Engineer: The target is a bacterial PIN domain-containing protein.

Target sequence: MIYLDTHIVVWLYSGDIGRLSNLSIALINEHDLFVSPIVILELQYLYEIKRITKKASDVIADLSNRIGLEVCNKDFINIITKATNLKWTRDPFDRIIVSNAALGGDVLVTKDQAMLNNYNNSKW

Starting nanobody, numbered sequentially along the chain: ELQLVESGGGLVQAGGSLTVSCAASGRNLSTFNIGWSRQAPGKERELVAVILILGTTEYADTVKGRFTISRDNAKNTLYLQMNSLKPEDTAMYYCAARRPPSKEFQYWGQGTQVTVSG

In silico complex, binder last:
């Protein structure tokens, strides 16, 4: 299974495949696709501040139907506990997204350079 | 569960064109890596073309430039446009799907016969 950060979800939703790296496309085509539940909250935030035009529920429903995207059901207390120990970023969305993938050592697809430098299983 | 039904096969002259179709039901075709495989009498099954979830297409060298795979998600249907057909293209053509992370095709149609006469 692989995890997607919020920017990847937005680009997949909008059909902007050209923003994805060749490695990211290969991973998405060949693995089960997951997001942290916190990505839903970040999508709704982006909608509310007008950075995207559709609600989080619409984005998740579309990608679930279109590409089989699933929302992770890992134990949230364990994710948050891991996130409290992640010190290389202050962004709570990023801390939770990385910790959610890292709990099982899973691949995280992200363009974020801080994640790429600090999580060994992040890929771009 | 995903069901696949091929249609559009038939007899065609060498150099001619034919389109075969695969209607999917039970599940959304778009969530699968899906393609066409063919088997001629006495030969092993050969993967001809595949379209991946994000739209990447791959072709066997034997058909590259002559065949085009496409997908219509609204109709839940896969197509194979075959141009410049050769007698060697004569085979039973099967629609096949695999769900990631599996690399092996799990779902198969019954096939449609394509016969190319010289």
């Amino acid at each position: 299974m692989i995890y997607l950060d919020t920017h990847i979800v937005v680009w997949l939703y909008s059909g902007d495949i050209g923003r994805l790296s060749n490695l990211s496309i290969a991973l998405i085509n060949e693995h089960d696709l997951f997001v942290s539940p916190i990505v839903i909250l970040e999508l709704q935030y982006l909608y509310e501040i007008k950075r995207i035009t559709k609600k989080a529920s619409d984005v998740i429903a579309d990608l679930s139907n279109r590409i089989g995207l699933e929302v992770c059901n890992k134990d949230f207390i364990n994710i948050i506990t891991k996130a409290t120990n992640l010190k290389w970023t202050r962004d709570p969305f990023d801390r939770i997204i990385v910790s959610n993938a890292a709990l099982g050592g899973d691949v995280l697809v992200t363009k974020d350079q801080a994640m790429l430098n600090n999580y060994n299983n992040s890929k771009w | 569960e995903l069901q696949l039904v091929e249609s559009g096969g038939g007899l065609v002259q060498a150099g001619g064109s034919l389109t075969v179709s695969c209607a999917a039901s039970g599940r959304n075709l778009s969530t699968f890596n899906i393609g066409w495989s063919r088997q001629a009498p006495g030969k092993e099954r050969e993967l001809v073309a595949v379209i991946l979830i994000l739209g990447t297409t791959e072709y066997a060298d034997t058909v590259k430039g002559r065949f085009t795979i496409s997908r219509d998600n609204a109709k839940n249907t896969l197509y194979l446009q075959m141009n410049s057909l050769k007698p060697e293209d004569t085979a039973m053509y099967y629609c096949a799907a695999r769900r990631p992370p599996s690399k092996e095709f799990q779902y198969w149609g019954q096939g449609t016969q394509v016969t190319v006469s010289g």

Analyst: However plausible they seem, the structures and binding effects here are all computed, not measured.

Engineer: Would the binder's R98G mutant bind the target less well than the starting design?

Analyst: Yes, it is predicted to bind far less well, so the start remains the running best. R98, in CDR3, forms a salt bridge with the target's E30. Glycine has no side chain to offer that carboxylate, and the mutant has no reliable bound pose. Losing the charge pair is a likely cause, and a floppier loop may add to it.

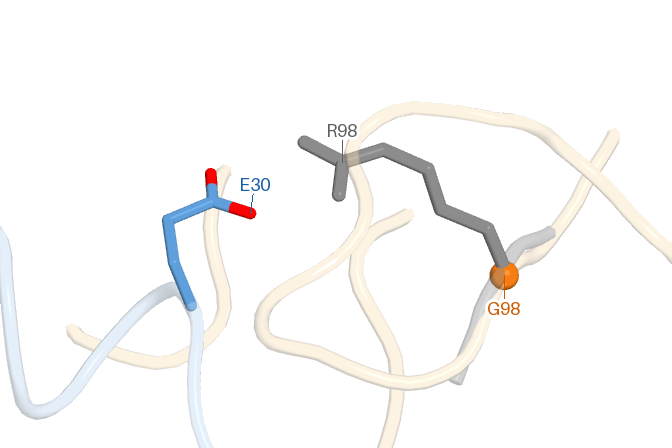
R98G laid onto the earlier design's pose near target E30, with the old side chain gray, the new residue orange and target residues blue. The close-ups each come from a single predicted structure, whose polar contacts are dashed; the text goes by what most predictions agree on, which may be fewer bonds.

Engineer: Assume L54N is introduced in CDR2. Is binding predicted to drop?

Analyst: Yes, it is predicted to drop sharply. The binder's L54 nestles against the target's helical residues L12, I25, I28 and N29, and its backbone hydrogen-bonds to N29. With asparagine, the binder cannot be placed with confidence. A polar amide is probably a poor match for this largely hydrophobic patch.

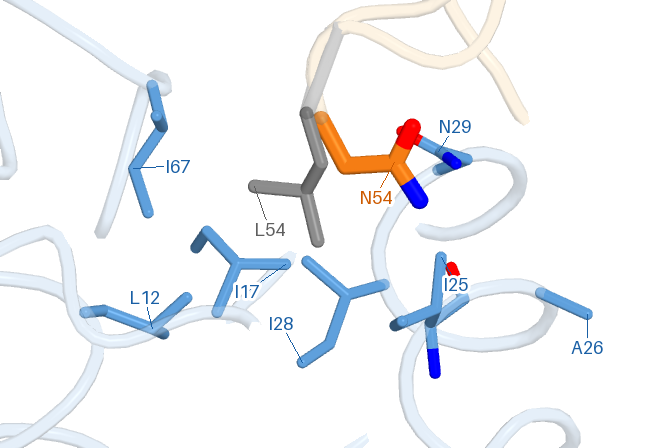
L54N laid onto the earlier design's pose, with target residues including L12, I25, I28 and N29.

Engineer: Would L54R strengthen the binder's grip?

Analyst: No, the modelled grip is much weaker. Leucine's packing around the target's I25 and I28 gives way to an uncertain pose. Arginine has a hydrocarbon stem, but its charged tip would presumably be costly to bury among nonpolar side chains.

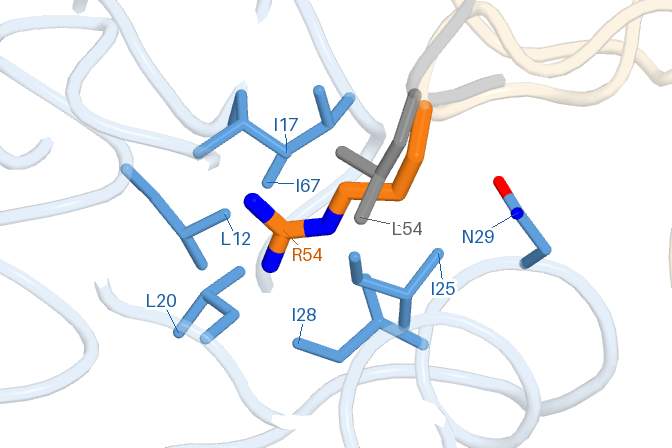
L54R laid onto the earlier design's pose, with target residues including L12, L20, I25 and I28.

Engineer: Does L54I give the target a stronger partner than the running best?

Analyst: No, the prediction is a far weaker one. No dependable arrangement replaces leucine's contacts with the target's helical patch. Isoleucine is just as large and also hydrophobic, but it branches closer to the backbone, which suggests that shape matters here as well as greasiness.

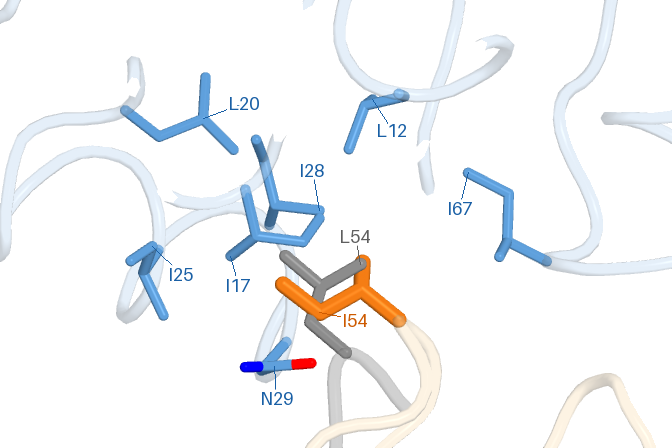
L54I with target residues including L12, I17, I25, I28 and N29.

Engineer: Is binding lower or higher after P100Q, in CDR3?

Analyst: Much lower, as computed. The binder's P100 rests against the target's E30 and H31, whereas the glutamine mutant finds no convincing position. Proline offers a compact ring and restricts the backbone, and a long, flexible glutamine may sacrifice both advantages.

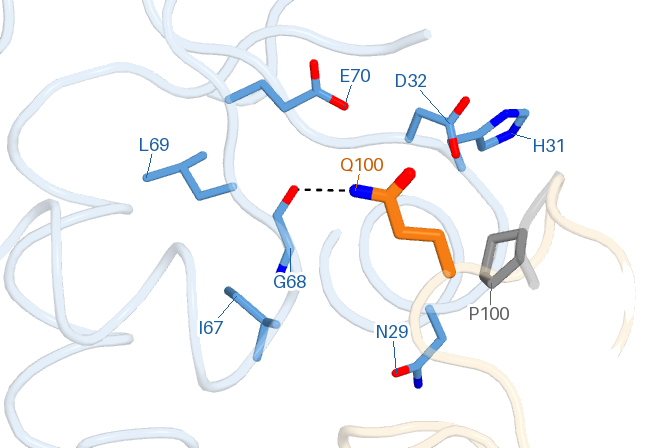
P100Q with target residues including N29, H31, D32 and G68.

Engineer: How would you characterise the binding outcome of N33R, in CDR1?

Analyst: Predicted binding is severely impaired. The binder's N33 hydrogen-bonds to the backbone of the target's N29, and with arginine the pose is too uncertain to assign contacts. A bond to the backbone demands a particular distance and angle, which the much longer arginine probably cannot meet.

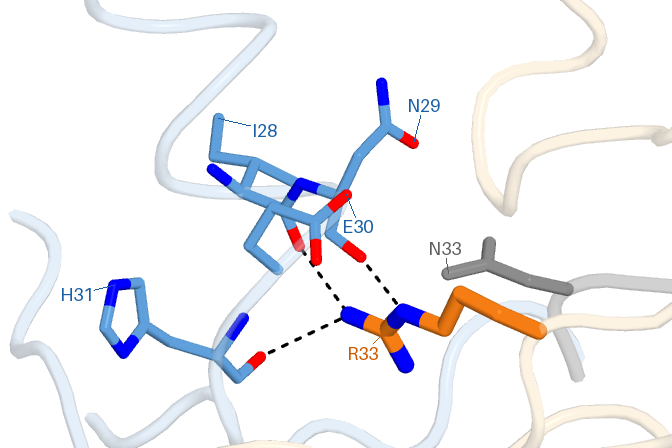
N33R with target residues I28, N29, E30 and H31.

Engineer: Would the P101K mutant bind less well than the running best?

Analyst: Yes, it is expected to bind far less well. P101, in CDR3, only grazes the target's E30 and D32. Lysine might seem a natural partner for those acidic residues, yet no trustworthy pose emerges. Proline's faint contacts don't explain so large a loss.

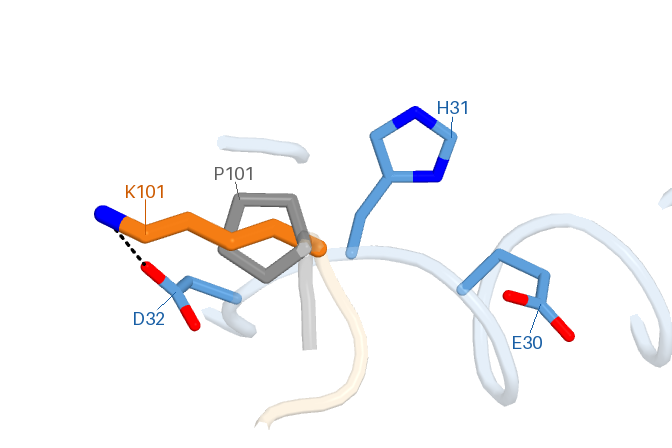
P101K with target residues E30, H31 and D32.

Engineer: Suppose CDR1 carries T31W. Is binding predicted to drop?

Analyst: Yes, the predicted drop is steep. The binder's T31 lies against the target's I67, while the tryptophan mutant has no well-defined placement. The neighbouring binder residues N28 and S30 hydrogen-bond to the target's backbone at N65 and R66, so the loop sits close and may lack room for an indole ring.

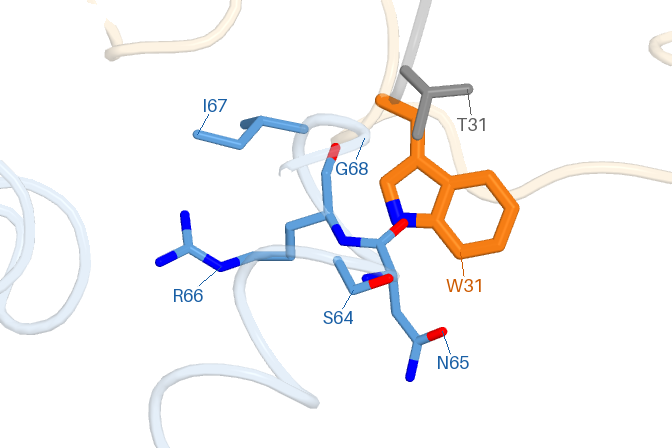
T31W with target residues S64, N65, R66, I67 and G68.

Engineer: Would I34S, also in CDR1, strengthen the grip?

Analyst: Yes, it strengthens predicted binding, and this mutant becomes the running best. Neither isoleucine nor serine makes a lasting contact with the target, so the contacts don't account for the gain. An indirect effect is possible, since a smaller side chain might change how the loop presents the adjacent binder residue N33.

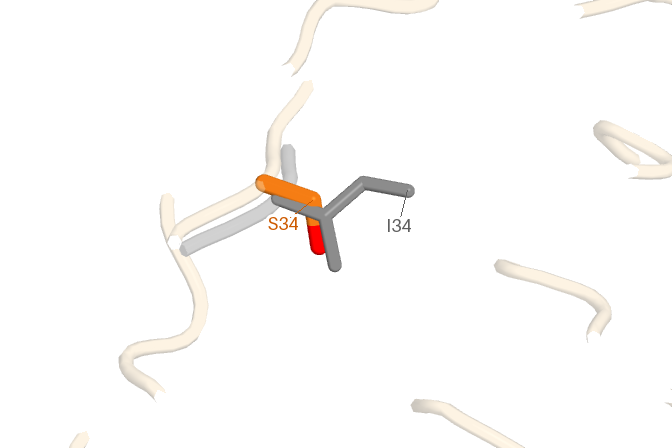
I34S, with no target residue close enough to be drawn.

Engineer: With I34S carried forward, does P101R give the target a stronger partner?

Analyst: No, a much weaker one is predicted. Where proline only brushes the target's E30 and D32, arginine packs against D32 and forms a salt bridge with it. The binder's R99 gains a salt bridge to D32 too. These contacts look favorable and don't explain the result. Taken with lysine, it hints that a long, positive side chain at 101 costs more than it returns, perhaps through crowding or repulsion in an already basic loop.

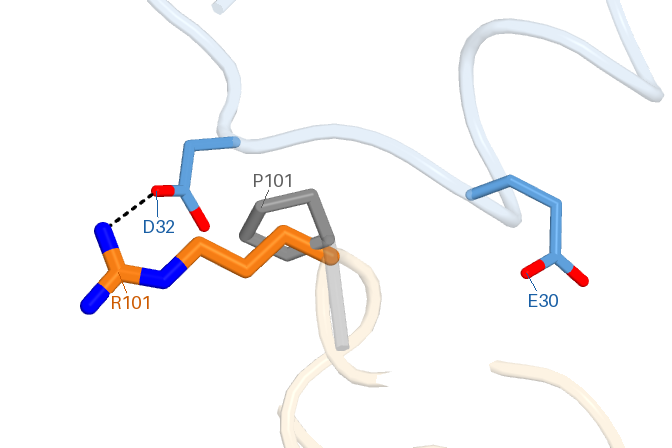
P101R with target residues E30 and D32.

Engineer: Is binding lower or higher after L54T?

Analyst: Far lower, by prediction. Leucine's fit against the target's L12, I25, I28 and N29 is replaced by an unresolved pose. Threonine is shorter, partly polar and branched like isoleucine, so it probably cannot fill the same space.

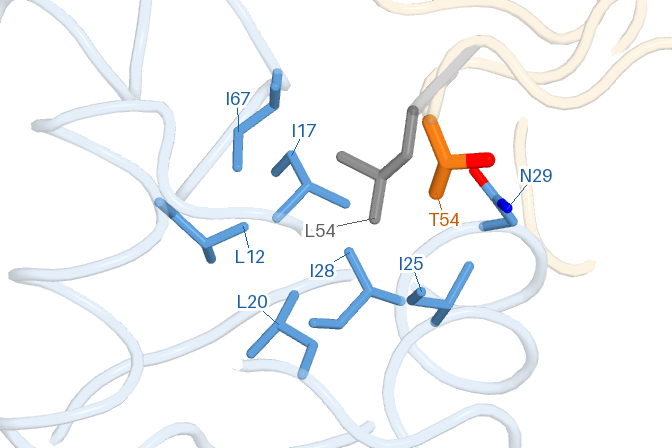
L54T laid onto the earlier design's pose, with target residues including L12, I25, I28 and N29.

Engineer: Characterise the binding outcome of P100S.

Analyst: Computed binding is greatly impaired. Proline leans on the target's E30 and H31, but with serine the binder's position is in doubt. Since a small polar residue fares badly just as the longer glutamine does, excess bulk cannot be the whole explanation. The ring's packing or its rigidity seems to be what counts.

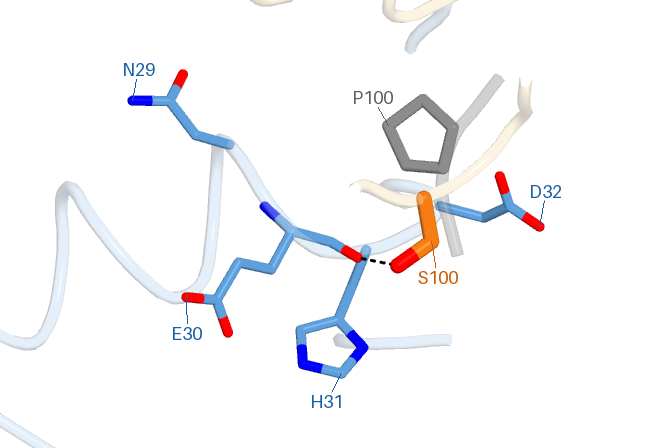
P100S with target residues N29, E30, H31 and D32.

Engineer: Would the P101S mutant bind less well than the running best?

Analyst: No, it is predicted to bind better, and P101S joins I34S in the running best. Proline's glancing contact becomes a hydrogen bond from serine to the target's D32, and the binder's R99 gains a salt bridge with that same aspartate. That bridge also appears with P101R, so it is not enough by itself. More likely, a small polar residue can engage D32 without the length and charge of lysine or arginine.

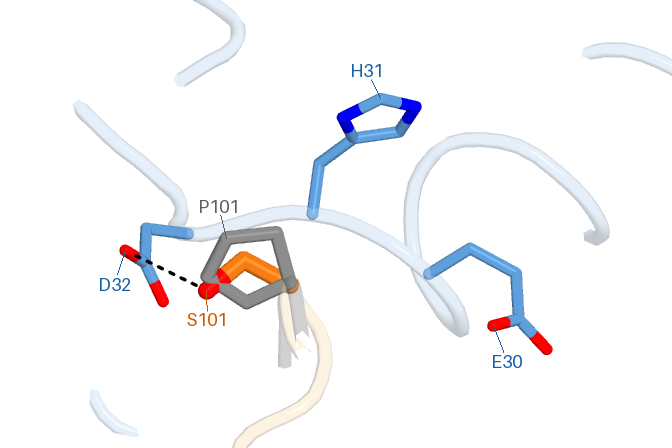
P101S with target residues E30, H31 and D32.

Engineer: Assume L54Y is added to those two mutations. Is binding predicted to drop?

Analyst: Yes, it is predicted to fall a long way. Leucine packs into the target's hydrophobic patch, whereas tyrosine leaves no credible bound arrangement. Its broad, flat ring and hydroxyl presumably don't fit a surface that seems particular about shape.

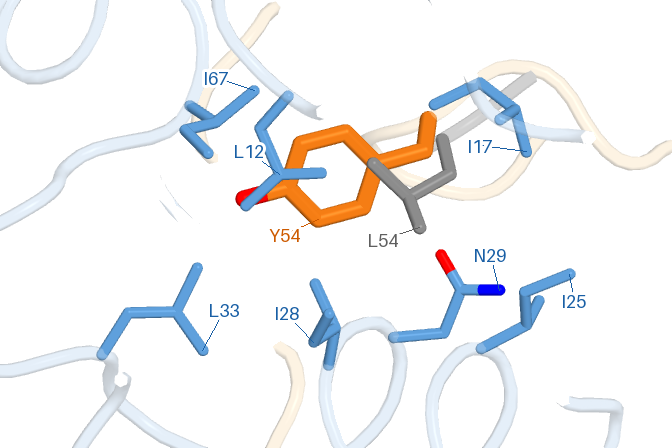
L54Y laid onto the earlier design's pose, with target residues including L12, I25, I28 and L33.

Engineer: Would T56Q, in CDR2, strengthen the binder's hold?

Analyst: Yes, the modelled hold is stronger, and the mutation is kept. Threonine scarcely reaches the target's I25 and N29, while glutamine hydrogen-bonds to N29, plausibly because its longer side chain brings an amide within range. The salt bridge between the binder's R99 and the target's D32 is lost, so that pairing appears dispensable.

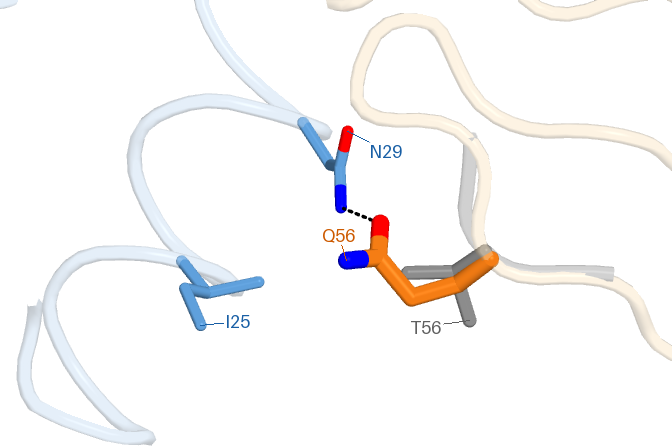
T56Q with target residues I25 and N29.

Engineer: Which design is best overall?

Analyst: The one carrying I34S, P101S and T56Q. It is predicted to bind far better than the start, and its interface is modelled with confidence.

Final sequence: ELQLVESGGGLVQAGGSLTVSCAASGRNLSTFNSGWSRQAPGKERELVAVILILGQTEYADTVKGRFTISRDNAKNTLYLQMNSLKPEDTAMYYCAARRPSSKEFQYWGQGTQVTVSG

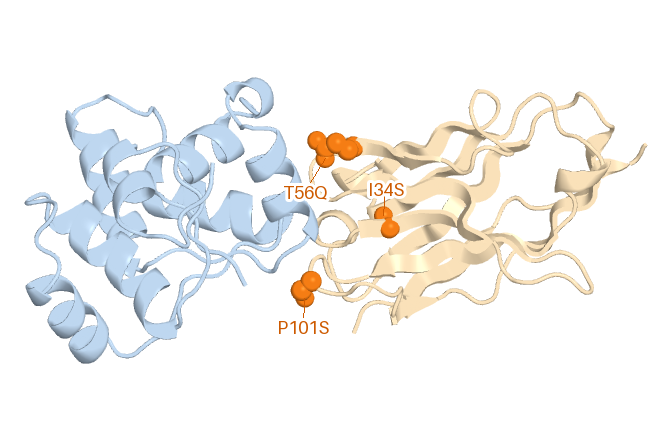
The whole final complex, with the target pale blue, the binder pale orange and the side chains changed by I34S, P101S and T56Q as orange spheres.

Engineer: What does this target want from a binder?

Analyst: The predictions favor leucine at binder position 54, set against the target's L12, I25 and I28. They also favor surrounding the target's N29. The binder's L52 and L54 pack against it, the backbones of I53 and L54 hydrogen-bond to it, N33 bonds to its backbone, and glutamine at 56 adds a further polar link.

In CDR3, the favored arrangement has a positive R98 for the target's E30, proline at 100 against E30 and H31, and a small hydrogen-bonding serine at 101 for D32. In CDR1, a compact T31 meets the target's I67 and G68, while the binder's N28 and S30, which are not varied, bond to the target's backbone at N65 and R66. Serine is preferred to isoleucine at 34, despite making no steady contact.

The predictions argue against removing the side chain of R98, swapping P100 for a polar residue, putting bulky residues at 31 or 33, placing long positive ones at 101, or replacing L54, even with isoleucine.